# Mutating a minibinder against a DsbD N-terminal domain

The surface this binder covered was made almost entirely of loops, with exposed hydrophobic side chains, open backbone groups and a few acidic residues. It belongs to a protein from an Ignavibacteria bacterium that contains the N-terminal domain of the thiol:disulfide interchange protein DsbD.

Target sequence: MQLPLRTLATALILVFAAMNAGAQMQSGKEHVTFEKLGQITGSVGQTITVDVKAVIEEGWHTYGLTPTVGPDGLGPEPMTITAGPDTVLVAGKGITIVKGASKHRDEVWGADVEEVAGKVEIKVPLFLPAGLQQGVHNAVITVGFQMCDGQMCLAPEYIDLPIEILINNVRR

Starting binder, 73 residues: DEEMYEQMALQEHAFLVEEGEVEDSPEVFERLLELIKEAKEKGEDSDAYKELLALFKKAGDKTILQNLKMLNR

The two are predicted to dock like this:
């Protein structure tokens, strides 16, 4: 039994590898597209709000910002949004998903979840630290998410969204 | 369904290798794939499911535990 099973398993794995040369492990980044952020203008000490927009592929979804677990301590990974470097751009409190989120009881997790799908819009408050000089600075907004298709979840992923900050310190 | 089981096995194998719990070998991949299918067919009380659960708990990866939970509702 061991020898025939190992021989068959080896042959099957080699055939699967050859036949599935293009069918590698999926990445959650393949099922979502984020709109580029471009350039935002502001003054030091201001909080500005940026719209992070994305489209999630039909049949796929991710989860909202609130960590949620069921009775067994398992749940989907929440979305996270951070900004940096913190000398240029700091994500504020009050990040909200204003489009694409819906709440329901999820039988898999045994908990109420916020599911995010389709056309997504997120309002991100961003603080411009004191001490930035006038001119252009480069920063990044990083979105963390776990993409799922209703049958399985992919590993959590992070996408960096470059953003340029034009500092115009008219009133310091 | 078969494509889903392959995706699960690929993800589980990759993580288990990274954590040092299993070898990066075709034999391990095929065993994981067979265990996933058996766990789906026979449910949470099966030896296959219990073996996967024990292995995944040892590795400590949340995603492979999530997917094991999703396999049988």
């Amino acid at each position: 039994m061991q020898l025939p099973l190992r021989t068959l398993a080896t042959a099957l794995i080699l055939v699967f590898a050859a036949m599935n040369a293009g069918a590698q492990m999926q990445s959650g980044k393949e099922h979502v597209t984020f709109e580029k952020l471009g350039q935002i203008t502001g003054s030091v000490g201001q909080t500005i709000t940026v719209d992070v927009k994305a489209v999630i592929e039909e049949g796929w979804h991710t989860y909202g910002l609130t960590p949620t677990v069921g009775p067994d301590g398992l749940g989907p990974e929440p979305m996270t949004i951070t900004a940096g470097p913190d000398t240029v751009l700091v994500a504020g409190k009050g990040i909200t998903i204003v489009k694409g989120a819906s709440k329901h009881r999820d039988e898999v997790w045994g908990a109420d979840v916020e599911e995010v799908a389709g056309k997504v819009e997120i309002k991100v408050p961003l603080f411009l630290p004191a001490g930035l000089q006038q001119g252009v600075h480069n920063a990044v907004i990083t979105v963390g998410f776990q993409m799922c298709d209703g049958q399985m979840c992919l590993a959590p992923e992070y996408i960096d969204l470059p953003i340029e900050i034009l500092i115009n310190n008219v009133r310091r | 369904d078969e494509e889903m089981y392959e995706q699960m096995a690929l993800q589980e194998h990759a993580f288990l290798v990274e954590e040092g719990e299993v070898e990066d070998s075709p034999e391990v991949f095929e065993r994981l794939l067979e265990l996933i299918k058996e766990a789906k067919e026979k449910g949470e009380d099966s030896d296959a499911y219990k073996e996967l659960l024990a292995l995944f708990k040892k590795a400590g990866d949340k995603t492979i535990l999530q997917n094991l939970k999703m396999l049988n509702r």

The binder met the target through helices 1 and 4. All structures and outcomes here were predicted by a model, and experiments might tell a different story. Each mutant was built on the current lead, initially the starting design, and compared with it.

## 1. p.Leu10Ile/p.Lys62Met

The p.Leu10Ile/p.Lys62Met mutant was inferior by the score. On helix 1, Ile10 still packed against target Met25, as leucine had. On helix 4, Met62 gave up the lysine's salt bridge to target Glu77 and only grazed target Leu74. The missing charge pair seemed the likelier cost, though neither mutation was tested alone.

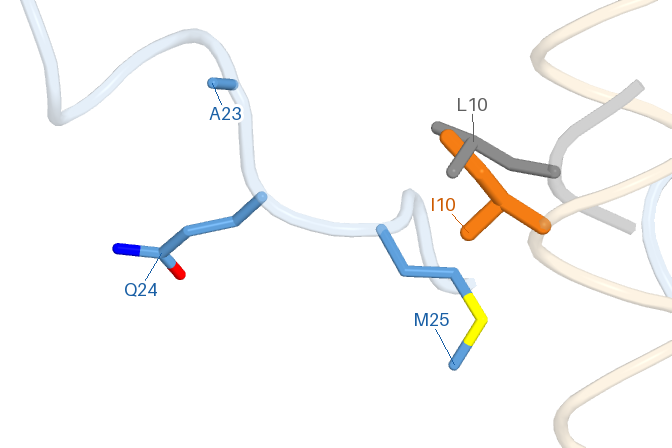
The p.Leu10Ile site beside target Ala23, Gln24 and Met25, with the old side chain gray, the new one orange and target residues blue. Each close-up shows one of several predicted models, with close polar atoms joined by dashes; the description keeps to bonds found in a majority of the models.

## 2. p.Met4Ser/p.Gln7Val/p.Thr63Trp

Combining p.Met4Ser, p.Gln7Val and p.Thr63Trp gave a far inferior score, and no reliable binding mode emerged. Binder Met4 had rested on target Gln151, while binder Gln7 had hydrogen-bonded to the backbone of target Gln24 and Gln26. Serine offers little packing surface, and valine's side chain cannot make those bonds. Tryptophan may also have crowded target Gln146 and Cys153 to Pro156, which Thr63 had only brushed.

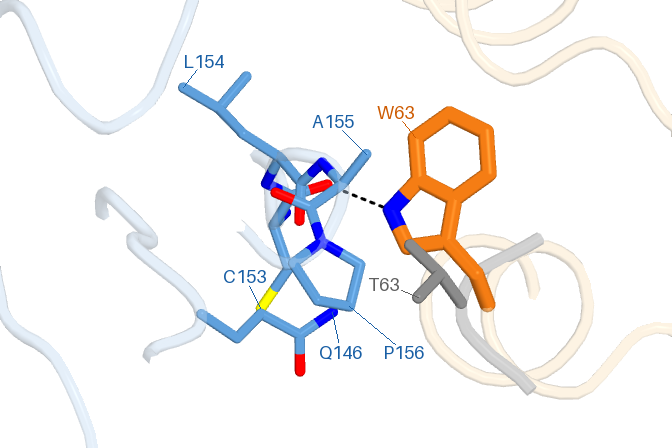
The p.Thr63Trp site with target Gln146 and Cys153 to Pro156.

## 3. p.Leu53Lys/p.Gln66Ile

With p.Leu53Lys/p.Gln66Ile, the design was superior by the score and became the current lead. Position 53, on helix 3, made no lasting target contact either way. On helix 4, Ile66 surrendered the glutamine's hydrogen bonds to target Gln146 and the Gly75 backbone, kept target Trp109 and added packing on target Cys153. Binder Thr63 took over bonding to target Gln146. An aliphatic side chain plausibly suited this nonpolar patch, although its share of the gain was not isolated.

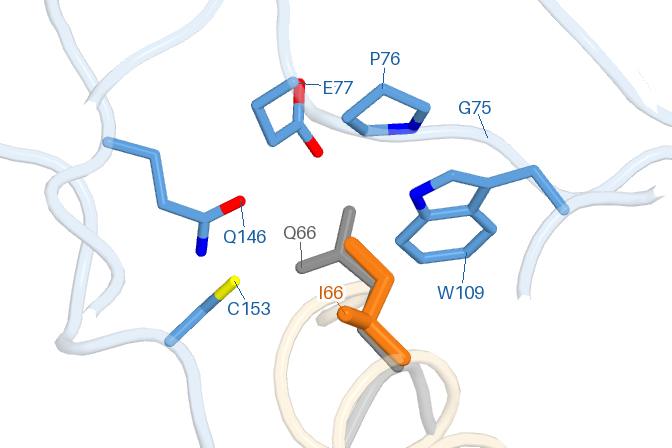
The p.Gln66Ile site with target Gly75, Pro76, Glu77, Trp109, Gln146 and Cys153.

## 4. p.Glu18Lys/p.Glu19Lys

The charge reversals p.Glu18Lys/p.Glu19Lys also proved superior and were carried forward. Neither helix 1 position held a contact with the target before or after, so contacts did not explain the gain. A less negative binder might sit more comfortably near the target's acidic loops, but that remained conjecture.

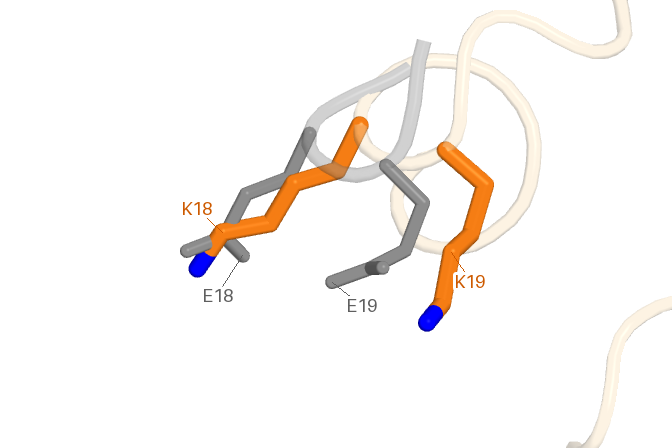
The p.Glu18Lys and p.Glu19Lys sites, with no target residue near enough to draw.

## 5. p.Asn67Phe/p.Arg73Met

By the score, p.Asn67Phe/p.Arg73Met was greatly inferior, and the model could not place it with confidence. Asn67, on helix 4, had packed on target Met152 and Cys153 and hydrogen-bonded to the latter's backbone. The binder's terminal Arg73 had touched target Val108 and bonded to the target Gly150 backbone. Both replacements removed polar groups, and the phenyl ring may have been too bulky as well.

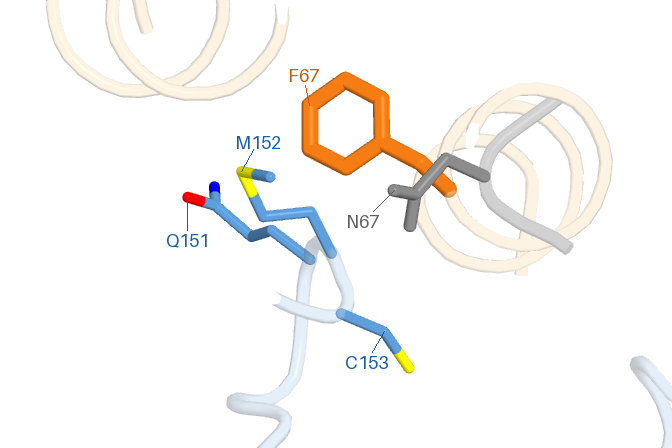
The p.Asn67Phe mutation laid onto the earlier design's pose, beside target Gln151, Met152 and Cys153.

## 6. p.Asp45Gly/p.Ile64Gly/p.Asn72Lys

The p.Asp45Gly/p.Ile64Gly/p.Asn72Lys mutant scored as superior and took over as the current lead. Position 45 lay in a binder loop and the other two on helix 4, and none engaged the target steadily in either form. Net charge again moved in the positive direction, but the contacts offered no explanation.

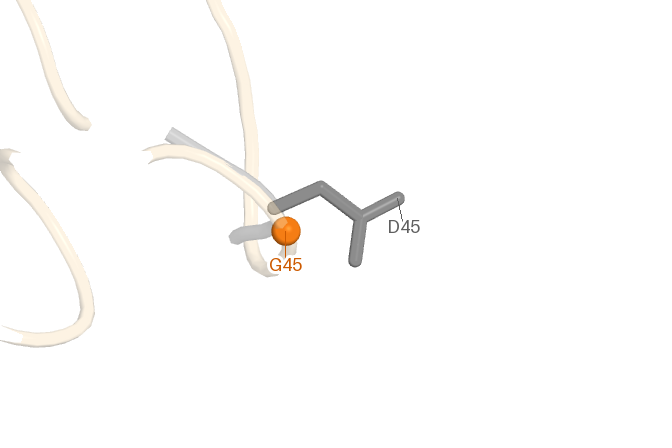
The p.Asp45Gly site, with no target residue within drawing range.

## 7. p.Asp1Arg/p.Asn67His

A far inferior score followed p.Asp1Arg/p.Asn67His. Arg1 lost the aspartate's glancing touch on target Gln151, while His67 kept the asparagine's packing and its bond to the target Cys153 backbone. Binder Gln7, however, stopped packing on target Met25, Gln26 and Leu154 and gained a backbone bond to target Gln24. The larger imidazole may have shifted the binder, though the contacts hardly accounted for so large a drop.

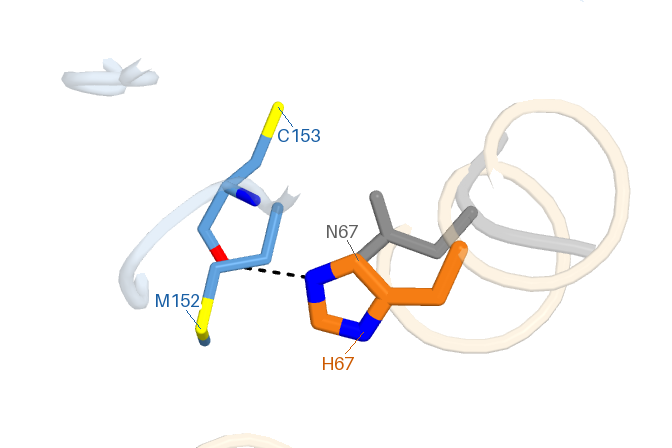
The p.Asn67His site against target Met152 and Cys153.

## 8. p.Gln11Tyr/p.Leu65Lys

The p.Gln11Tyr/p.Leu65Lys pair was inferior to the current lead. Gln11, on helix 1, had packed on target Met25 and Leu154 and bonded to the target Cys153 backbone. Tyrosine reached target Met25 and Ala155 but lost Leu154 and the bond. Lys65 stayed against target Leu74, though binder Ile66, which also touched that leucine in the current lead, no longer did. Either change could have loosened the fit.

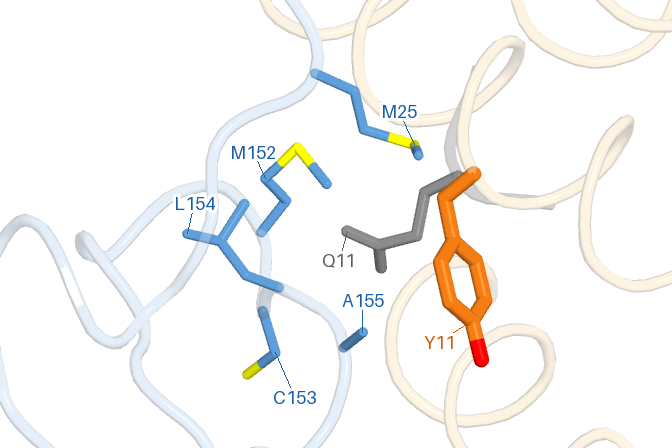
The p.Gln11Tyr site with target Met25 and Met152 to Ala155.

## 9. p.Gln7Phe/p.Met8Ile

Introducing p.Gln7Phe/p.Met8Ile left the design inferior by the score. Phe7 retained packing on target Met25, Met152 and Leu154 but lost target Gln26, including the backbone hydrogen bond. Ile8 met target Met152 as methionine had, while binder Met4 lost its own contact there. Nonpolar packing apparently did not replace everything glutamine had supplied.

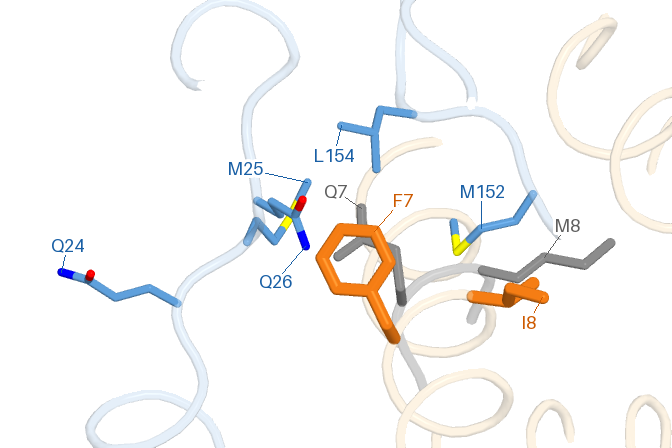
The p.Gln7Phe and p.Met8Ile sites with target Gln24, Met25, Gln26, Met152 and Leu154.

## 10. p.Gln7Asn/p.Leu10Asn/p.Ile66Ser

The triple mutant p.Gln7Asn/p.Leu10Asn/p.Ile66Ser came out inferior. Asn7, one methylene shorter than glutamine, only skimmed the target and lost the backbone bond. Asn10 kept target Ala23 and Met25 but not Gln24. Ser66 held target Trp109 and let go of Leu74 and Cys153. Thinner packing on both helices probably contributed.

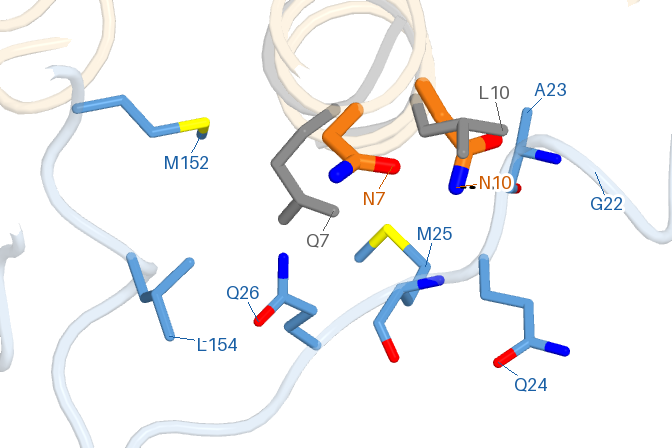
The p.Gln7Asn and p.Leu10Asn sites with target Gly22 to Gln26, Met152 and Leu154.

## 11. p.Met8Leu/p.Gln11Trp

For p.Met8Leu/p.Gln11Trp, the score was inferior by a wide margin. Leu8 scarcely reached target Met152, and Trp11 packed only on target Ala155, losing the glutamine's contacts and its bond to target Cys153. Binder Gln7 also lost its backbone bond, which suggested that the indole had displaced helix 1. New binder contacts with target Phe16 did not compensate.

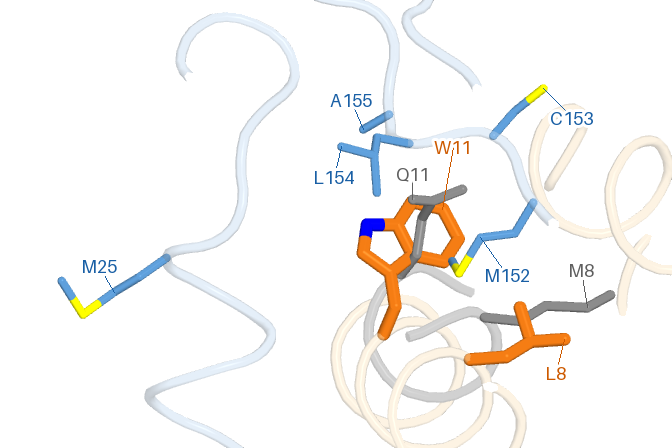
The p.Gln11Trp and p.Met8Leu sites with target Met25 and Met152 to Ala155.

## 12. p.Asp1Arg/p.Met8Ala

The score placed p.Asp1Arg/p.Met8Ala as inferior. Arg1 grazed target Gln151 as aspartate had, and Ala8 still touched target Met152. The contacts therefore explained little, although a methyl group would be expected to bury less of that residue than methionine did.

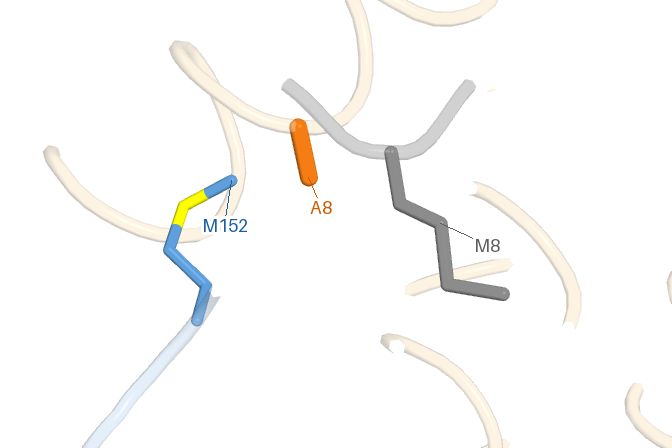
The p.Met8Ala site beside target Met152.

## 13. p.Leu65Tyr/p.Asn67Tyr/p.Lys69Trp

Three aromatics on helix 4, p.Leu65Tyr/p.Asn67Tyr/p.Lys69Trp, made a far inferior mutant with no dependable placement. Binder Leu65 had packed on target Leu74, and binder Asn67 had bonded to target Cys153. Binder Lys69 had lain along target Leu74, Val108 and Trp109 while pairing with target Asp72. Crowding and lost polar contacts were both plausible causes.

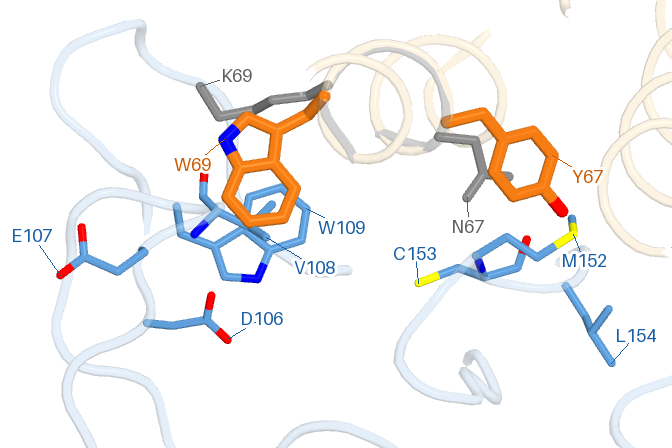
The p.Lys69Trp and p.Asn67Tyr mutations laid onto the earlier design's pose, with target Asp106 to Trp109 and Met152 to Leu154.

## 14. p.Gln11Leu/p.Asn67Val

The p.Gln11Leu/p.Asn67Val mutant was likewise much inferior, and its position on the target was uncertain. Binder Gln11 and Asn67 had both bonded to the target Cys153 backbone, one from each helix. Aliphatic side chains can do neither job, so this shared anchor was presumably lost.

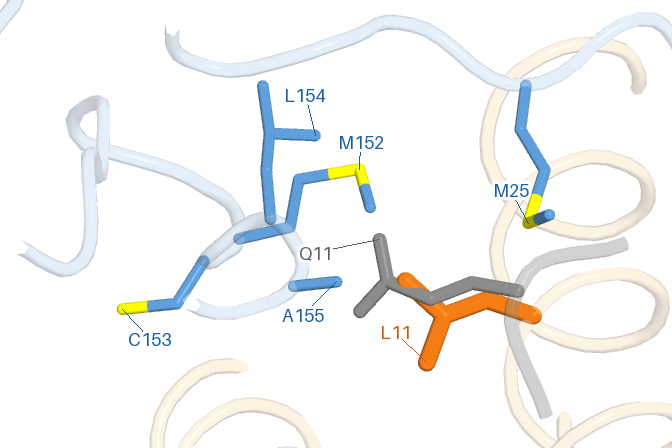
The p.Gln11Leu site with target Met25 and Met152 to Ala155.

## 15. p.Gln11Leu/p.Lys69Glu

Pairing p.Gln11Leu with p.Lys69Glu was inferior by the score. Leu11 kept packing on target Met25 and Leu154, without the backbone bond. Glu69 replaced a salt bridge with a like charge near target Asp72 and packed only on target Trp109. Since the complex still formed with Leu11, the previous mutant's larger drop probably involved Val67.

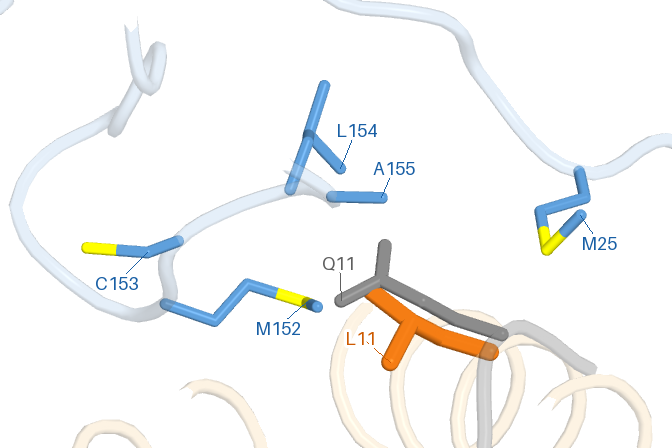
The p.Gln11Leu site among target Met25, Met152, Cys153, Leu154 and Ala155.

## 16. p.Asp1Leu/p.Met4Phe/p.Glu6Ile

With p.Asp1Leu/p.Met4Phe/p.Glu6Ile, the result was inferior. Position 1 stayed marginal, Phe4 kept methionine's contacts with target Gln151 and Met152, and Ile6 newly reached target Met19. Meanwhile, binder Gln7 lost target Leu154 and binder Leu10 lost target Met25. Peripheral packing may have come at the expense of central contacts.

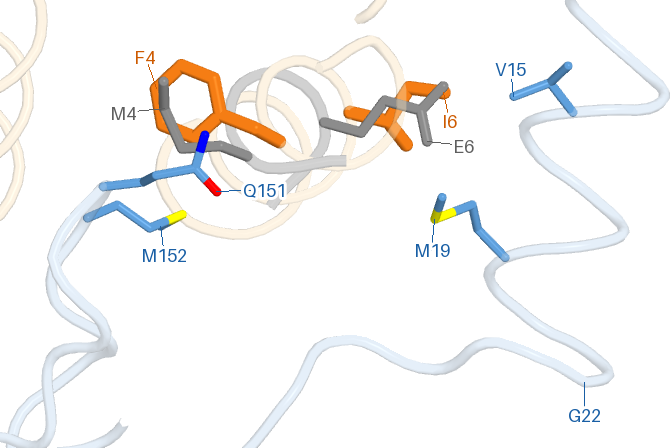
The p.Met4Phe and p.Glu6Ile sites with target Val15, Met19, Gly22, Gln151 and Met152.

## The final design and what the target favors

Mutant 6 was the best overall, far superior to the start by the score, with a confidently predicted interface. It carried p.Glu18Lys/p.Glu19Lys/p.Asp45Gly/p.Leu53Lys/p.Ile64Gly/p.Gln66Ile/p.Asn72Lys, and among these only Ile66 steadily touched the target.

Final binder: DEEMYEQMALQEHAFLVKKGEVEDSPEVFERLLELIKEAKEKGEGSDAYKELKALFKKAGDKTGLINLKMLKR

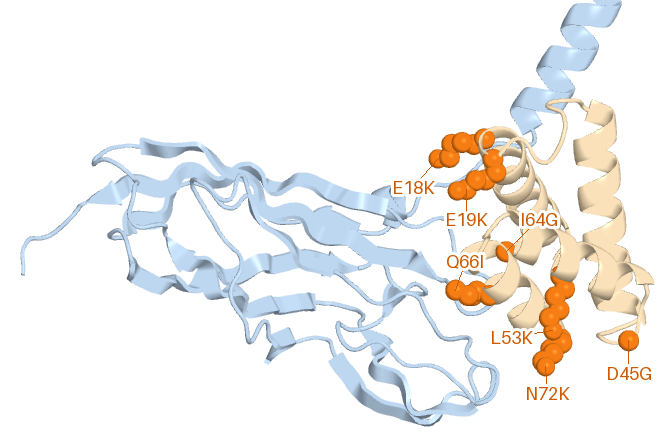
The final complex, with the target pale blue, the binder pale orange and side chains that differ from the start as orange spheres.

The predictions favored a binder that met exposed target backbone with amides of the proper reach: Gln7 for target Gln26, and Gln11 and Asn67 for target Cys153. Binder Thr63 added a hydrogen bond to target Gln146. Around these, they favored nonpolar side chains, with binder Met4, Met8 and Met70 on target Met152, Leu10 on target Met25, and Leu65 and Ile66 at the target Leu74 and Trp109 patch. Binder Lys62 and Lys69 supplied positive partners for target Glu77 and Asp72, and mutants that added positive charge away from the interface also did well.

Because mutations came in groups, these preferences remain inferences. The predictions argued against aromatics at binder positions 7 and 11, shorter side chains at 7 and 8, and an acid facing target Asp72. Above all, they argued against replacing binder Asn67, since every mutant that did so was far inferior.